User: What surface of bacterial 4-oxalocrotonate tautomerase does this antibody Fv cover?

Target sequence: MPLVRIDIRKGKDAAYRTALGHAVHDALVAIGAPQDDRFQVIAEHDAAGLVYDPDYLGIHRTDDVVFVQITFNDTRTLEQKKALFKHIVENMARSPGVKPGDVLINLVEVKKENWSFGNGEMPYAT

Starting design: VH: EVQLVQSGAEVKKPGSSVKVSCKASGGSLSSSVNSWVRQAPGQGLEWMGVIALYENEINYAQKFQGRVTITADESTSTAYMELSSLRSEDTAVYYCARIVYEPRRPSRFYWGQGTLVTVSS VL: NFMLTQPHSVSESPGKTVTISCTRSSGSIRIDKVQWYQQRPGSAPTTVIYENNKRPSGVPDRFSGSIDSSSNSASLTISGLKTEDEADYYCQSYDKFKLIMVFGGGTKLTVL

The predicted pose of the binder on its target:
């Protein structure tokens, strides 16, 4: 089960935010996530609320940066992670048109017992 | 469409092992959930175990724990089930079943054609 | 773990409607989506309903699936019943968190 945060600068419309959500979800499904496993927070920030380095590692970034954080179980392989990063970047370039250098991705791996989807219940635990 | 093709029928002696293969003619194994199910003559469907490649996890039905091994080879899109210490009551048709996930498409459920395993002394 | 209980057999005349039940023993029927499989004699199972109520391509729209929280059950409904519908039918749920597949015991549908 992936939980996704997408953080961007203010100034984009709802269609842009919807496209970002689809880009990440489609990438997760492409590596085998169930289609209904979709939980996302898409947040907009003013300039003081989202700070980036324009040239870190020699990669050019702009105010169109997209920060993607995905929390999921610690059971993915390196190859799955590589495929996921590639799919996210390709999907965002296609729609809504984010430049690859503006996409920053962080994966947060958790033990599966660290999930509760409601009622304080732990569906992965016995 | 994806077709699941299983290996051919086998006749085995008690105490031996059998390994059944299940190859997809299309689709990616890495984006699938692969289950093994058997059906003894005149009986219902009996679940044996599953490999979920998205989570890279395996679970076996308690009845088969210690005798069944489920594996996958992603390079050939093939899942395998091996059952050891065969007995006459293991005579059944063995099926693979696969749930395939793809972006912006309905989840798809497929069955292999079945593999008859006969355990006879 | 939970069980799925089906009637052993049902029968109905051609052109009529039949409903096959699948009752979950513990936890809500809403927790794990229900699949329905058709198996004709000597053949592998085929999927007629997935994810409670969705039809694969090529399955006639006279096949429908539903769930009911009050009875804690799923149902397969076949309207306009045809003799070719005579088969065994299995319900199935998949707990994707614990990686457990549960099959119902199967229901033999006789048309006549």
């Amino acid at each position: 089960m992936p939980l996704v945060r997408i953080d961007i600068r203010k100034g984009k419309d709802a269609a842009y935010r919807t496209a970002l959500g689809h880009a990440v979800h489609d990438a997760l499904v492409a590596i085998g996530a169930p289609q209904d496993d979709r939980f996302q927070v898409i947040a907009e920030h003013d300039a003081a609320g989202l700070v980036y380095d324009p040239d870190y590692l020699g990669i050019h970034r702009t105010d169109d940066v997209v920060f993607v954080q995905i929390t999921f179980n610690d059971t993915r392989t390196l190859e799955q992670k590589k495929a996921l990063f590639k799919h996210i970047v390709e999907n965002m370039a296609r729609s809504p048109g984010v430049k690859p250098g503006d996409v920053l991705i962080n994966l947060v791996e958790v033990k599966k017992e660290n999930w509760s989807f409601g009622n304080g219940e732990m569906p992965y635990a016995t | 469409e994806v077709q699941l093709v299983q290996s051919g029928a086998e006749v085995k002696k008690p105490g031996s092992s059998v390994k059944v293969s299940c190859k997809a003619s299309g689709g990616s194994l890495s984006s699938s959930v692969n289950s093994w199910v058997r059906q003894a003559p005149g009986q219902g469907l009996e679940w044996m175990g599953v490999i979920a490649l998205y989570e890279n996890e395996i679970n076996y039905a308690q009845k088969f724990q210690g005798r069944v091994t489920i594996t996958a080879d992603e390079s050939t899109s093939t899942a395998y089930m091996e059952l050891s210490s065969l007995r006459s009551e293991d005579t059944a048709v063995y099926y693979c079943a696969r749930i395939v996930y793809e972006p912006r498409r309905p989840s798809r459920f497929y069955w292999g054609q079945g593999t008859l395993v006969t355990v006879s002394s | 773990n939970f069980m799925l209980t089906q009637p052993h057999s049902v029968s109905e005349s051609p052109g009529k409607t039949v409903t096959i039940s699948c009752t979950r023993s513990s936890g809500s029927i809403r927790i794990d989506k229900v699949q329905w499989y058709q198996q004709r004699p000597g053949s592998a199972p085929t999927t007629v309903i997935y994810e409670n109520n969705k039809r694969p391509s090529g399955v006639p729209d006279r096949f429908s699936g539903s769930i009911d929280s009050s009875s804690n059950s799923a149902s397969l409904t076949i309207s306009g019943l045809k003799t070719e519908d005579e088969a065994d039918y299995y319900c199935q749920s998949y707990d994707k968190f614990k990686l457990i597949m549960v099959f119902g015991g199967g229901t033999k549908l006789t048309v006549l």

Advisor: It covers a mostly loop-built surface bordered by helices. The heavy chain (HC) lies across target D26 to Q35 and N73 to Q80, and reaches K112. The light chain (LC) faces target D36, D37, F117 and P123 to A125. All structures and binding outcomes here are computed predictions, not measurements.

Binder residues carry HC or LC, and unprefixed residues belong to the target. Numbering runs sequentially along each chain.

User: What happens in the first trial, with HC Y54F, HC E55Q and LC F97L?

Advisor: The design ranks worse than the parent sequence, meaning the best design so far. In CDR-H2, HC Q55 loses the glutamate's salt bridge to R76 and its side-chain hydrogen bonds to N73 and T75. HC F54 trades contact with P34 for P2, while LC L97 in CDR-L3 still rests against F117, P123 and Y124. Hydrogen bonds from HC N56 to Q80 and LC K98 to P123 also disappear. Losing the charge is a plausible cause, but the mutations are not tested separately.

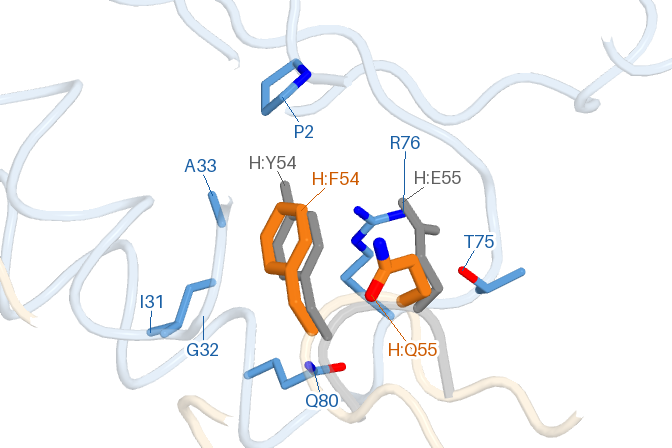
HC Y54F and HC E55Q near target I31, T75 and R76, with old side chains gray, new ones orange and target residues blue. These views use one predicted model apiece and draw its polar contacts as dashes; the description keeps to bonds found in a majority of the models.

User: What about HC E55L, HC N56T and LC K33N?

Advisor: Predicted affinity is far lower. In the parent sequence, HC E55 pairs with R76, HC N56 hydrogen-bonds to Q80 and the T75 backbone, and LC K33 in CDR-L1 pairs with D36. The variant cannot be placed reliably on the target, so its contacts are unknown. Changing so many polar partners together probably costs too much.

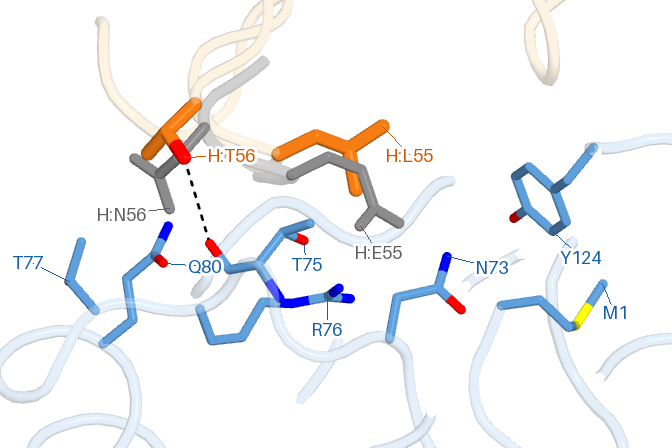
HC E55L and HC N56T with target N73, T75, R76 and Q80.

User: How does HC S31E fare in CDR-H1?

Advisor: It ranks about the same and is not kept. Serine only grazes target V29 through G32, and glutamate just brushes G32, finding no charged partner. HC Y101 gains contact with A33, to no evident benefit.

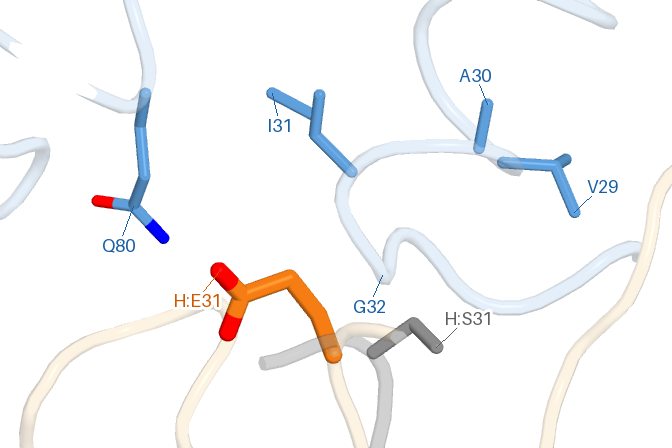
HC S31E beside target V29, A30, I31 and G32.

User: And HC P103L in CDR-H3?

Advisor: This variant is less likely to bind, by the model. Proline sits against D26, V29 and A30 on a target helix, whereas leucine misses A30. Neighbouring HC R104 stops packing against D26, though its backbone gains a hydrogen bond to Q35. Proline's rigid ring may hold the loop in a shape that suits the helix.

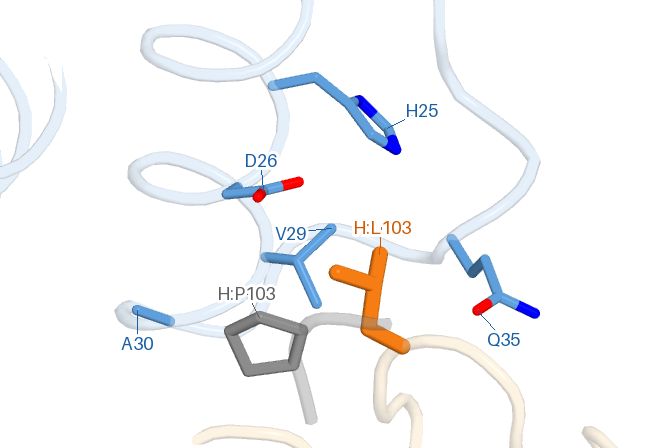
HC P103L with target D26, V29, A30 and Q35.

User: What comes of combining HC R104L, LC K96L and LC K98A?

Advisor: Predicted affinity decreases sharply. The mutations remove the salt bridges from HC R104 to D26 and LC K96 to D37, along with the LC K98 side chain that hydrogen-bonds to the backbone of P123 and A125. No trustworthy bound arrangement emerges. The target's acidic residues likely favor positive partners in CDR-H3 and CDR-L3, although no single mutation can be blamed.

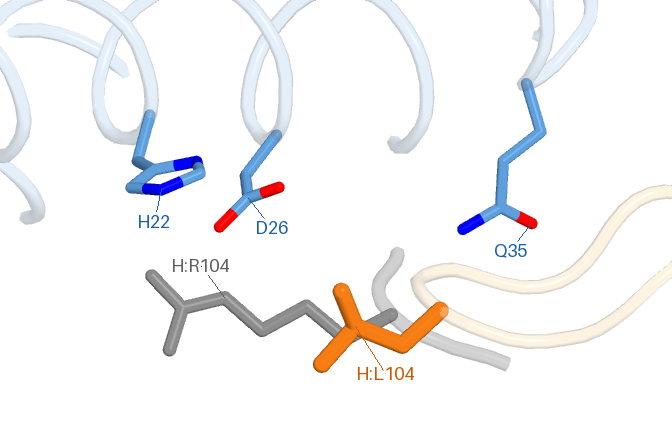
HC R104L near target H22, D26 and Q35.

User: What does HC Y54L do by itself?

Advisor: It ranks worse. Tyrosine lies against target I31 through P34 and R76, while its backbone hydrogen-bonds to R76 and Q80. Leucine keeps most of the packing but loses P34 and those bonds, and HC Y101 picks up G32. The broad aromatic ring may both fill this space and position the CDR-H2 backbone.

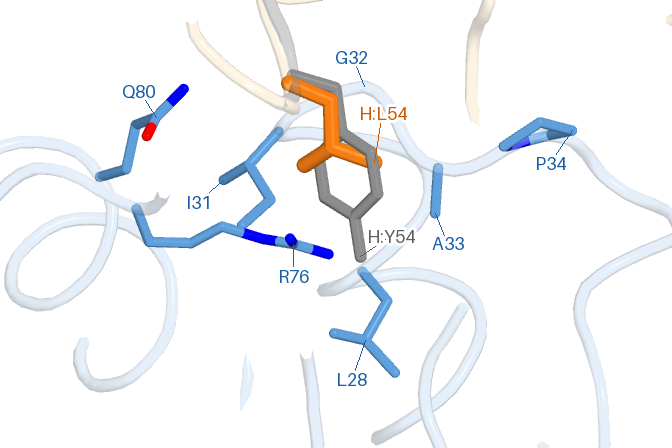
HC Y54L among target I31, G32, A33, P34 and R76.

User: How does HC S31G turn out?

Advisor: Predicted affinity increases, and this becomes the parent sequence. Glycine only skims target I31 and G32, giving up serine's faint contact with V29 and A30. No new interaction explains the gain. Having no side chain may let CDR-H1 adopt a more comfortable backbone shape.

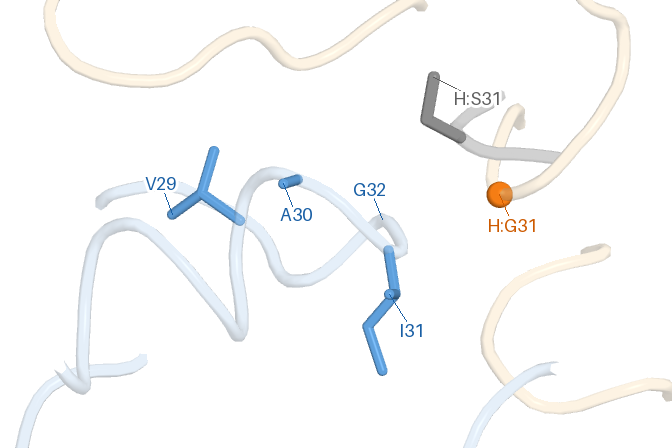
HC S31G next to target V29, A30, I31 and G32.

User: What about HC G31H?

Advisor: The design ranks worse than its glycine parent. Histidine turns a glancing approach into packing against target I31 and G32, and hydrogen-bonds to the I31 backbone. Added contacts do not guarantee improvement, and here they may not repay the loss of glycine's flexibility.

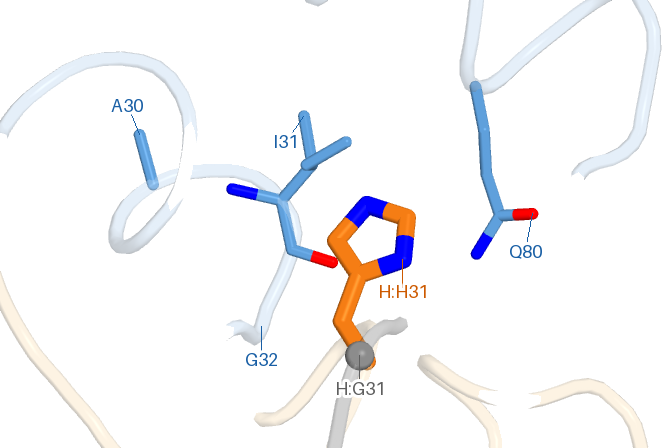
HC G31H with target A30, I31 and G32.

User: What is the effect of HC E55Y?

Advisor: Predicted affinity is lower. Tyrosine keeps the hydrogen bond that glutamate makes to the M1 backbone in this parent, and its own backbone still bonds to T75. It also leans on R76 and hydrogen-bonds to Y124. However, the R76 salt bridge and side-chain bonds to N73 and T75 vanish, suggesting that a carboxylate suits this polar site better than a neutral ring.

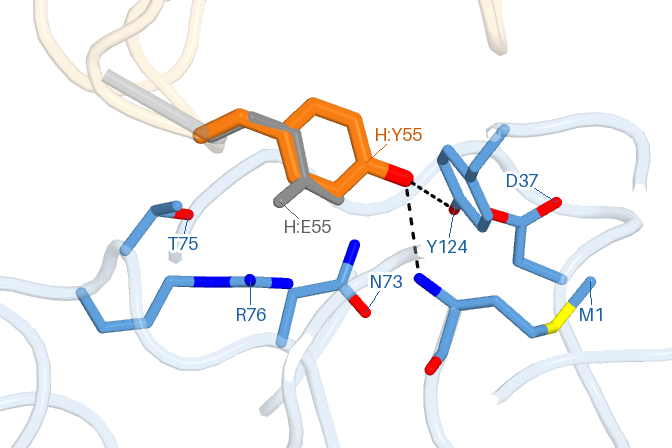
HC E55Y among target M1, N73, T75, R76 and Y124.

User: And HC R105G in CDR-H3?

Advisor: Predicted affinity is essentially unchanged, so the parent sequence stays. This position hydrogen-bonds to Q35 through its backbone, which glycine does too. The arginine side chain appears to add little at the interface.

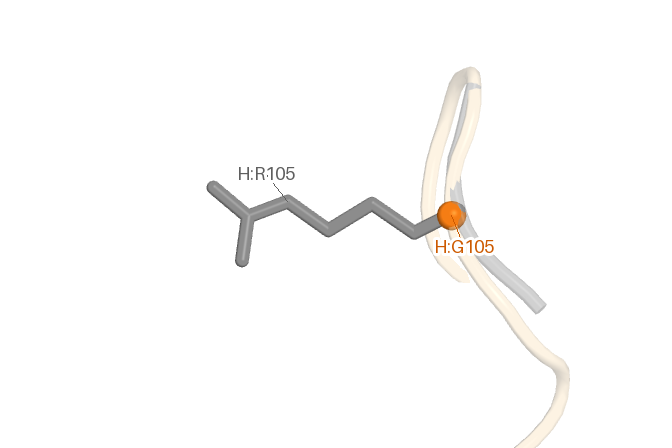
HC R105G, with no target residue close enough to be drawn.

User: How does HC N56E compare?

Advisor: It is far less likely to bind, by the model. Glutamate still hydrogen-bonds to Q80 and lies against T75, T77 and Q80, but asparagine's bond to the T75 backbone is gone. An amide can donate a hydrogen bond to a backbone carbonyl, whereas a carboxylate cannot. That difference, with the extra length and charge, may explain the large drop.

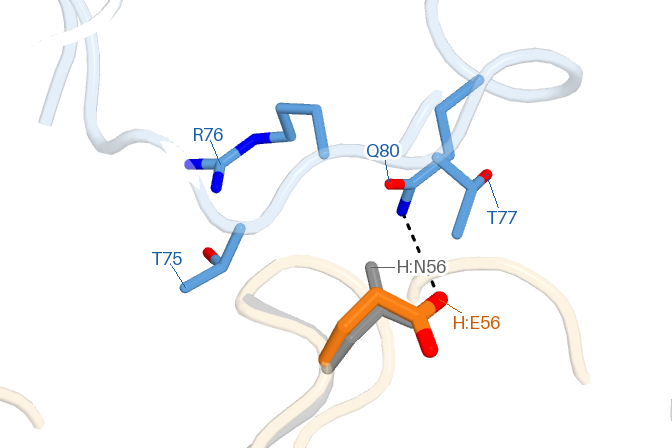
HC N56E beside target T75, R76, T77 and Q80.

User: What does LC K98Q do?

Advisor: It ranks about level with the parent sequence and is not carried forward. Lysine hydrogen-bonds to the P123 backbone, and glutamine reaches the backbone of both P123 and Y124. A neutral donor therefore seems sufficient here.

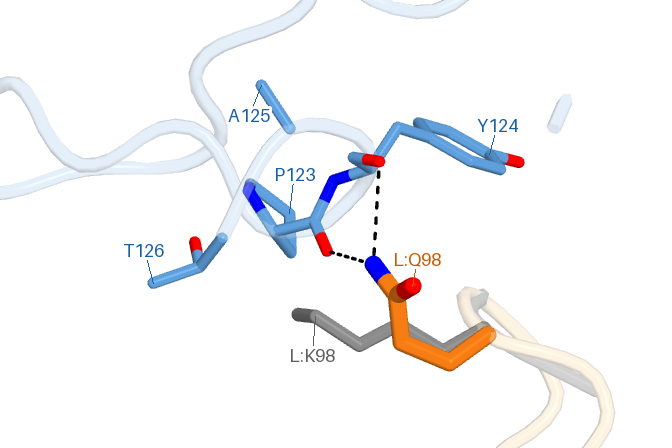
LC K98Q alongside target P123, Y124 and A125.

User: What happens with HC Y54S?

Advisor: Predicted affinity decreases. Serine preserves the backbone bonds to R76 and Q80 and adds a hydrogen bond to the G32 backbone, but its packing shrinks to G32 alone. Since those original bonds survive, the result suggests that tyrosine's wide contact surface matters in itself.

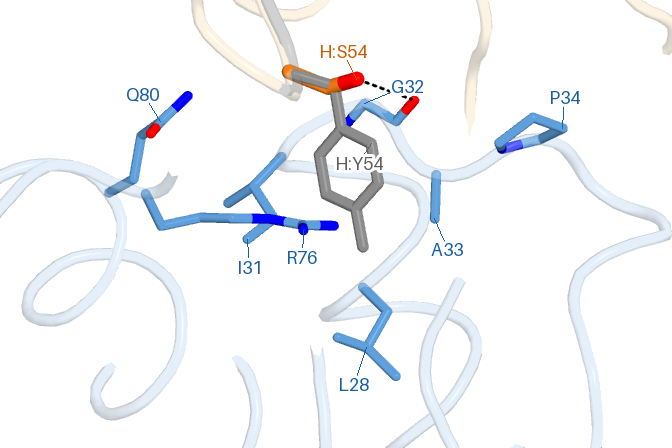
HC Y54S with target G32, P34, R76 and Q80.

User: And HC G31D?

Advisor: By the model, this design is less likely to bind. Aspartate lightly touches target A30 and G32, where glycine skims I31 and G32, so the contacts explain little. Serine, histidine and aspartate all trail glycine, and glutamate roughly matches serine, which fits a preference for having no side chain here.

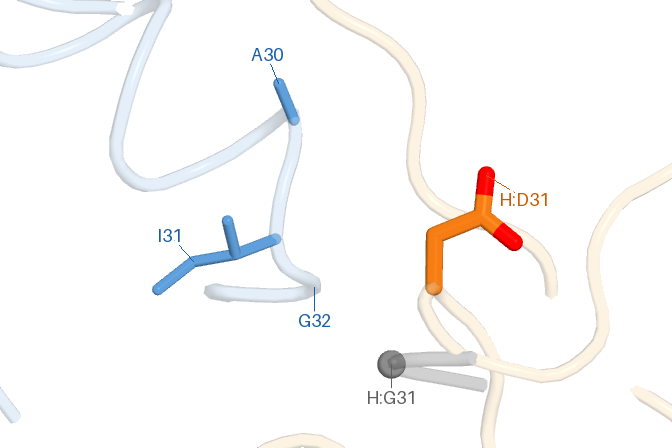
HC G31D near target A30, I31 and G32.

User: What comes of HC A52S, HC E102I and LC I31R together?

Advisor: The combination ranks better and becomes the parent sequence. In CDR-H2, neither HC A52 nor HC S52 makes lasting contact with the target. In CDR-H3, HC I102 keeps glutamate's backbone hydrogen bond to Q35. In CDR-L1, LC R31 just reaches P123, where isoleucine has no stable contact, and elsewhere HC Y101 gains packing against G32. These small shifts do not clearly explain the gain, and no mutation can be credited alone.

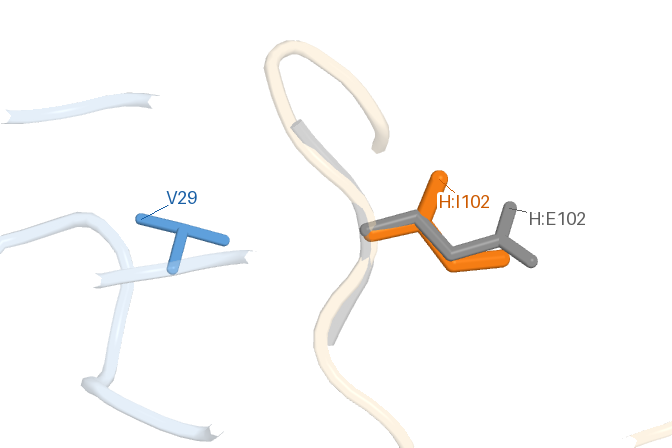
HC E102I with target V29.

User: How about HC Y54D, HC N56D and LC F97L?

Advisor: That design ranks far worse, and its position on the target is too uncertain to read contacts from. It gives up the HC Y54 ring against target I31 to A33 and R76, the HC N56 amide that bonds to T75 and Q80, and the LC F97 ring against F117, P123 and Y124. The aspartates also crowd negative charge around HC E55 and HC E57. Any of these changes could contribute.

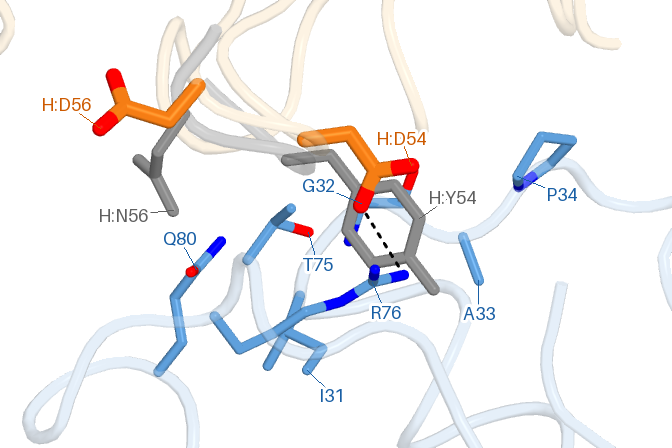
HC Y54D and HC N56D among target I31, G32, T75, R76 and Q80.

User: What does HC S107T do in CDR-H3?

Advisor: Predicted affinity is higher, and the mutation is kept. Serine and threonine both only brush Q35, and HC Y101 loses its contact with G32, so the contacts offer no clear reason. Threonine's branched side chain might steady the loop.

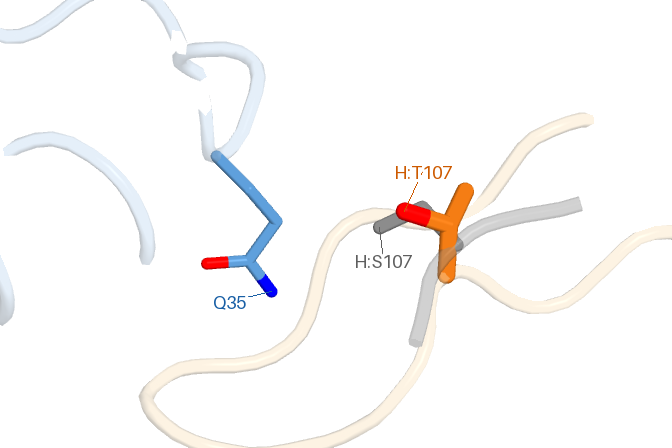
HC S107T near target Q35.

User: Which design is best overall, and what does this target want from a binder?

Advisor: The best carries HC S31G, HC A52S, HC E102I, HC S107T and LC I31R. It ranks far better than the start, and its interface is predicted with confidence.

Final design: VH: EVQLVQSGAEVKKPGSSVKVSCKASGGSLSGSVNSWVRQAPGQGLEWMGVISLYENEINYAQKFQGRVTITADESTSTAYMELSSLRSEDTAVYYCARIVYIPRRPTRFYWGQGTLVTVSS VL: NFMLTQPHSVSESPGKTVTISCTRSSGSIRRDKVQWYQQRPGSAPTTVIYENNKRPSGVPDRFSGSIDSSSNSASLTISGLKTEDEADYYCQSYDKFKLIMVFGGGTKLTVL

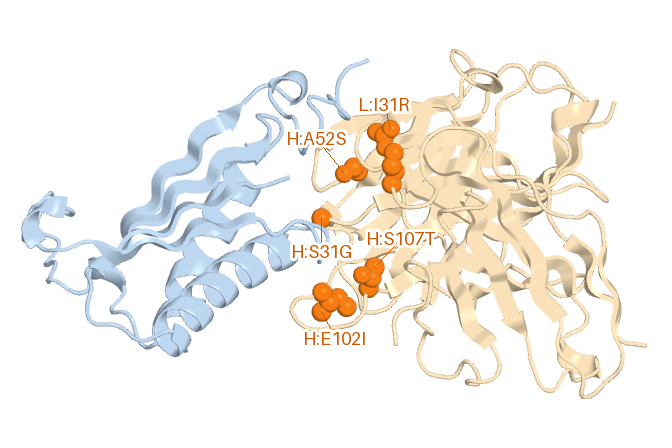
The whole final complex, with the target pale blue, the binder pale orange and side chains that differ from the start as orange spheres.

The predictions favor keeping CDR-H2's contacting residues: tyrosine at HC 54 against target I31 to P34 and R76, glutamate at HC 55 for N73, T75 and R76, and asparagine at HC 56 for Q80 and the T75 backbone. They also favor proline at HC 103 against the target helix.

Around this core, the modelled interface pairs HC R104 with D26, LC K33 with D36 and LC K96 with D37, and sets the LC F97 ring against F117, P123 and Y124. Those binder residues change only in combinations, so their individual worth is uncertain, and the salt bridge from HC E57 to K112 is untested. HC 105 tolerates glycine, and LC 98 tolerates glutamine.

The predictions disfavor smaller, nonaromatic residues at HC 54, neutral replacements at HC 55, an acid at HC 56, and stripping several charged contacts at once. Predicted gains come from positions whose side chains touch the target lightly or not at all, including glycine at HC 31 and threonine at HC 107, with the central contacts left in place.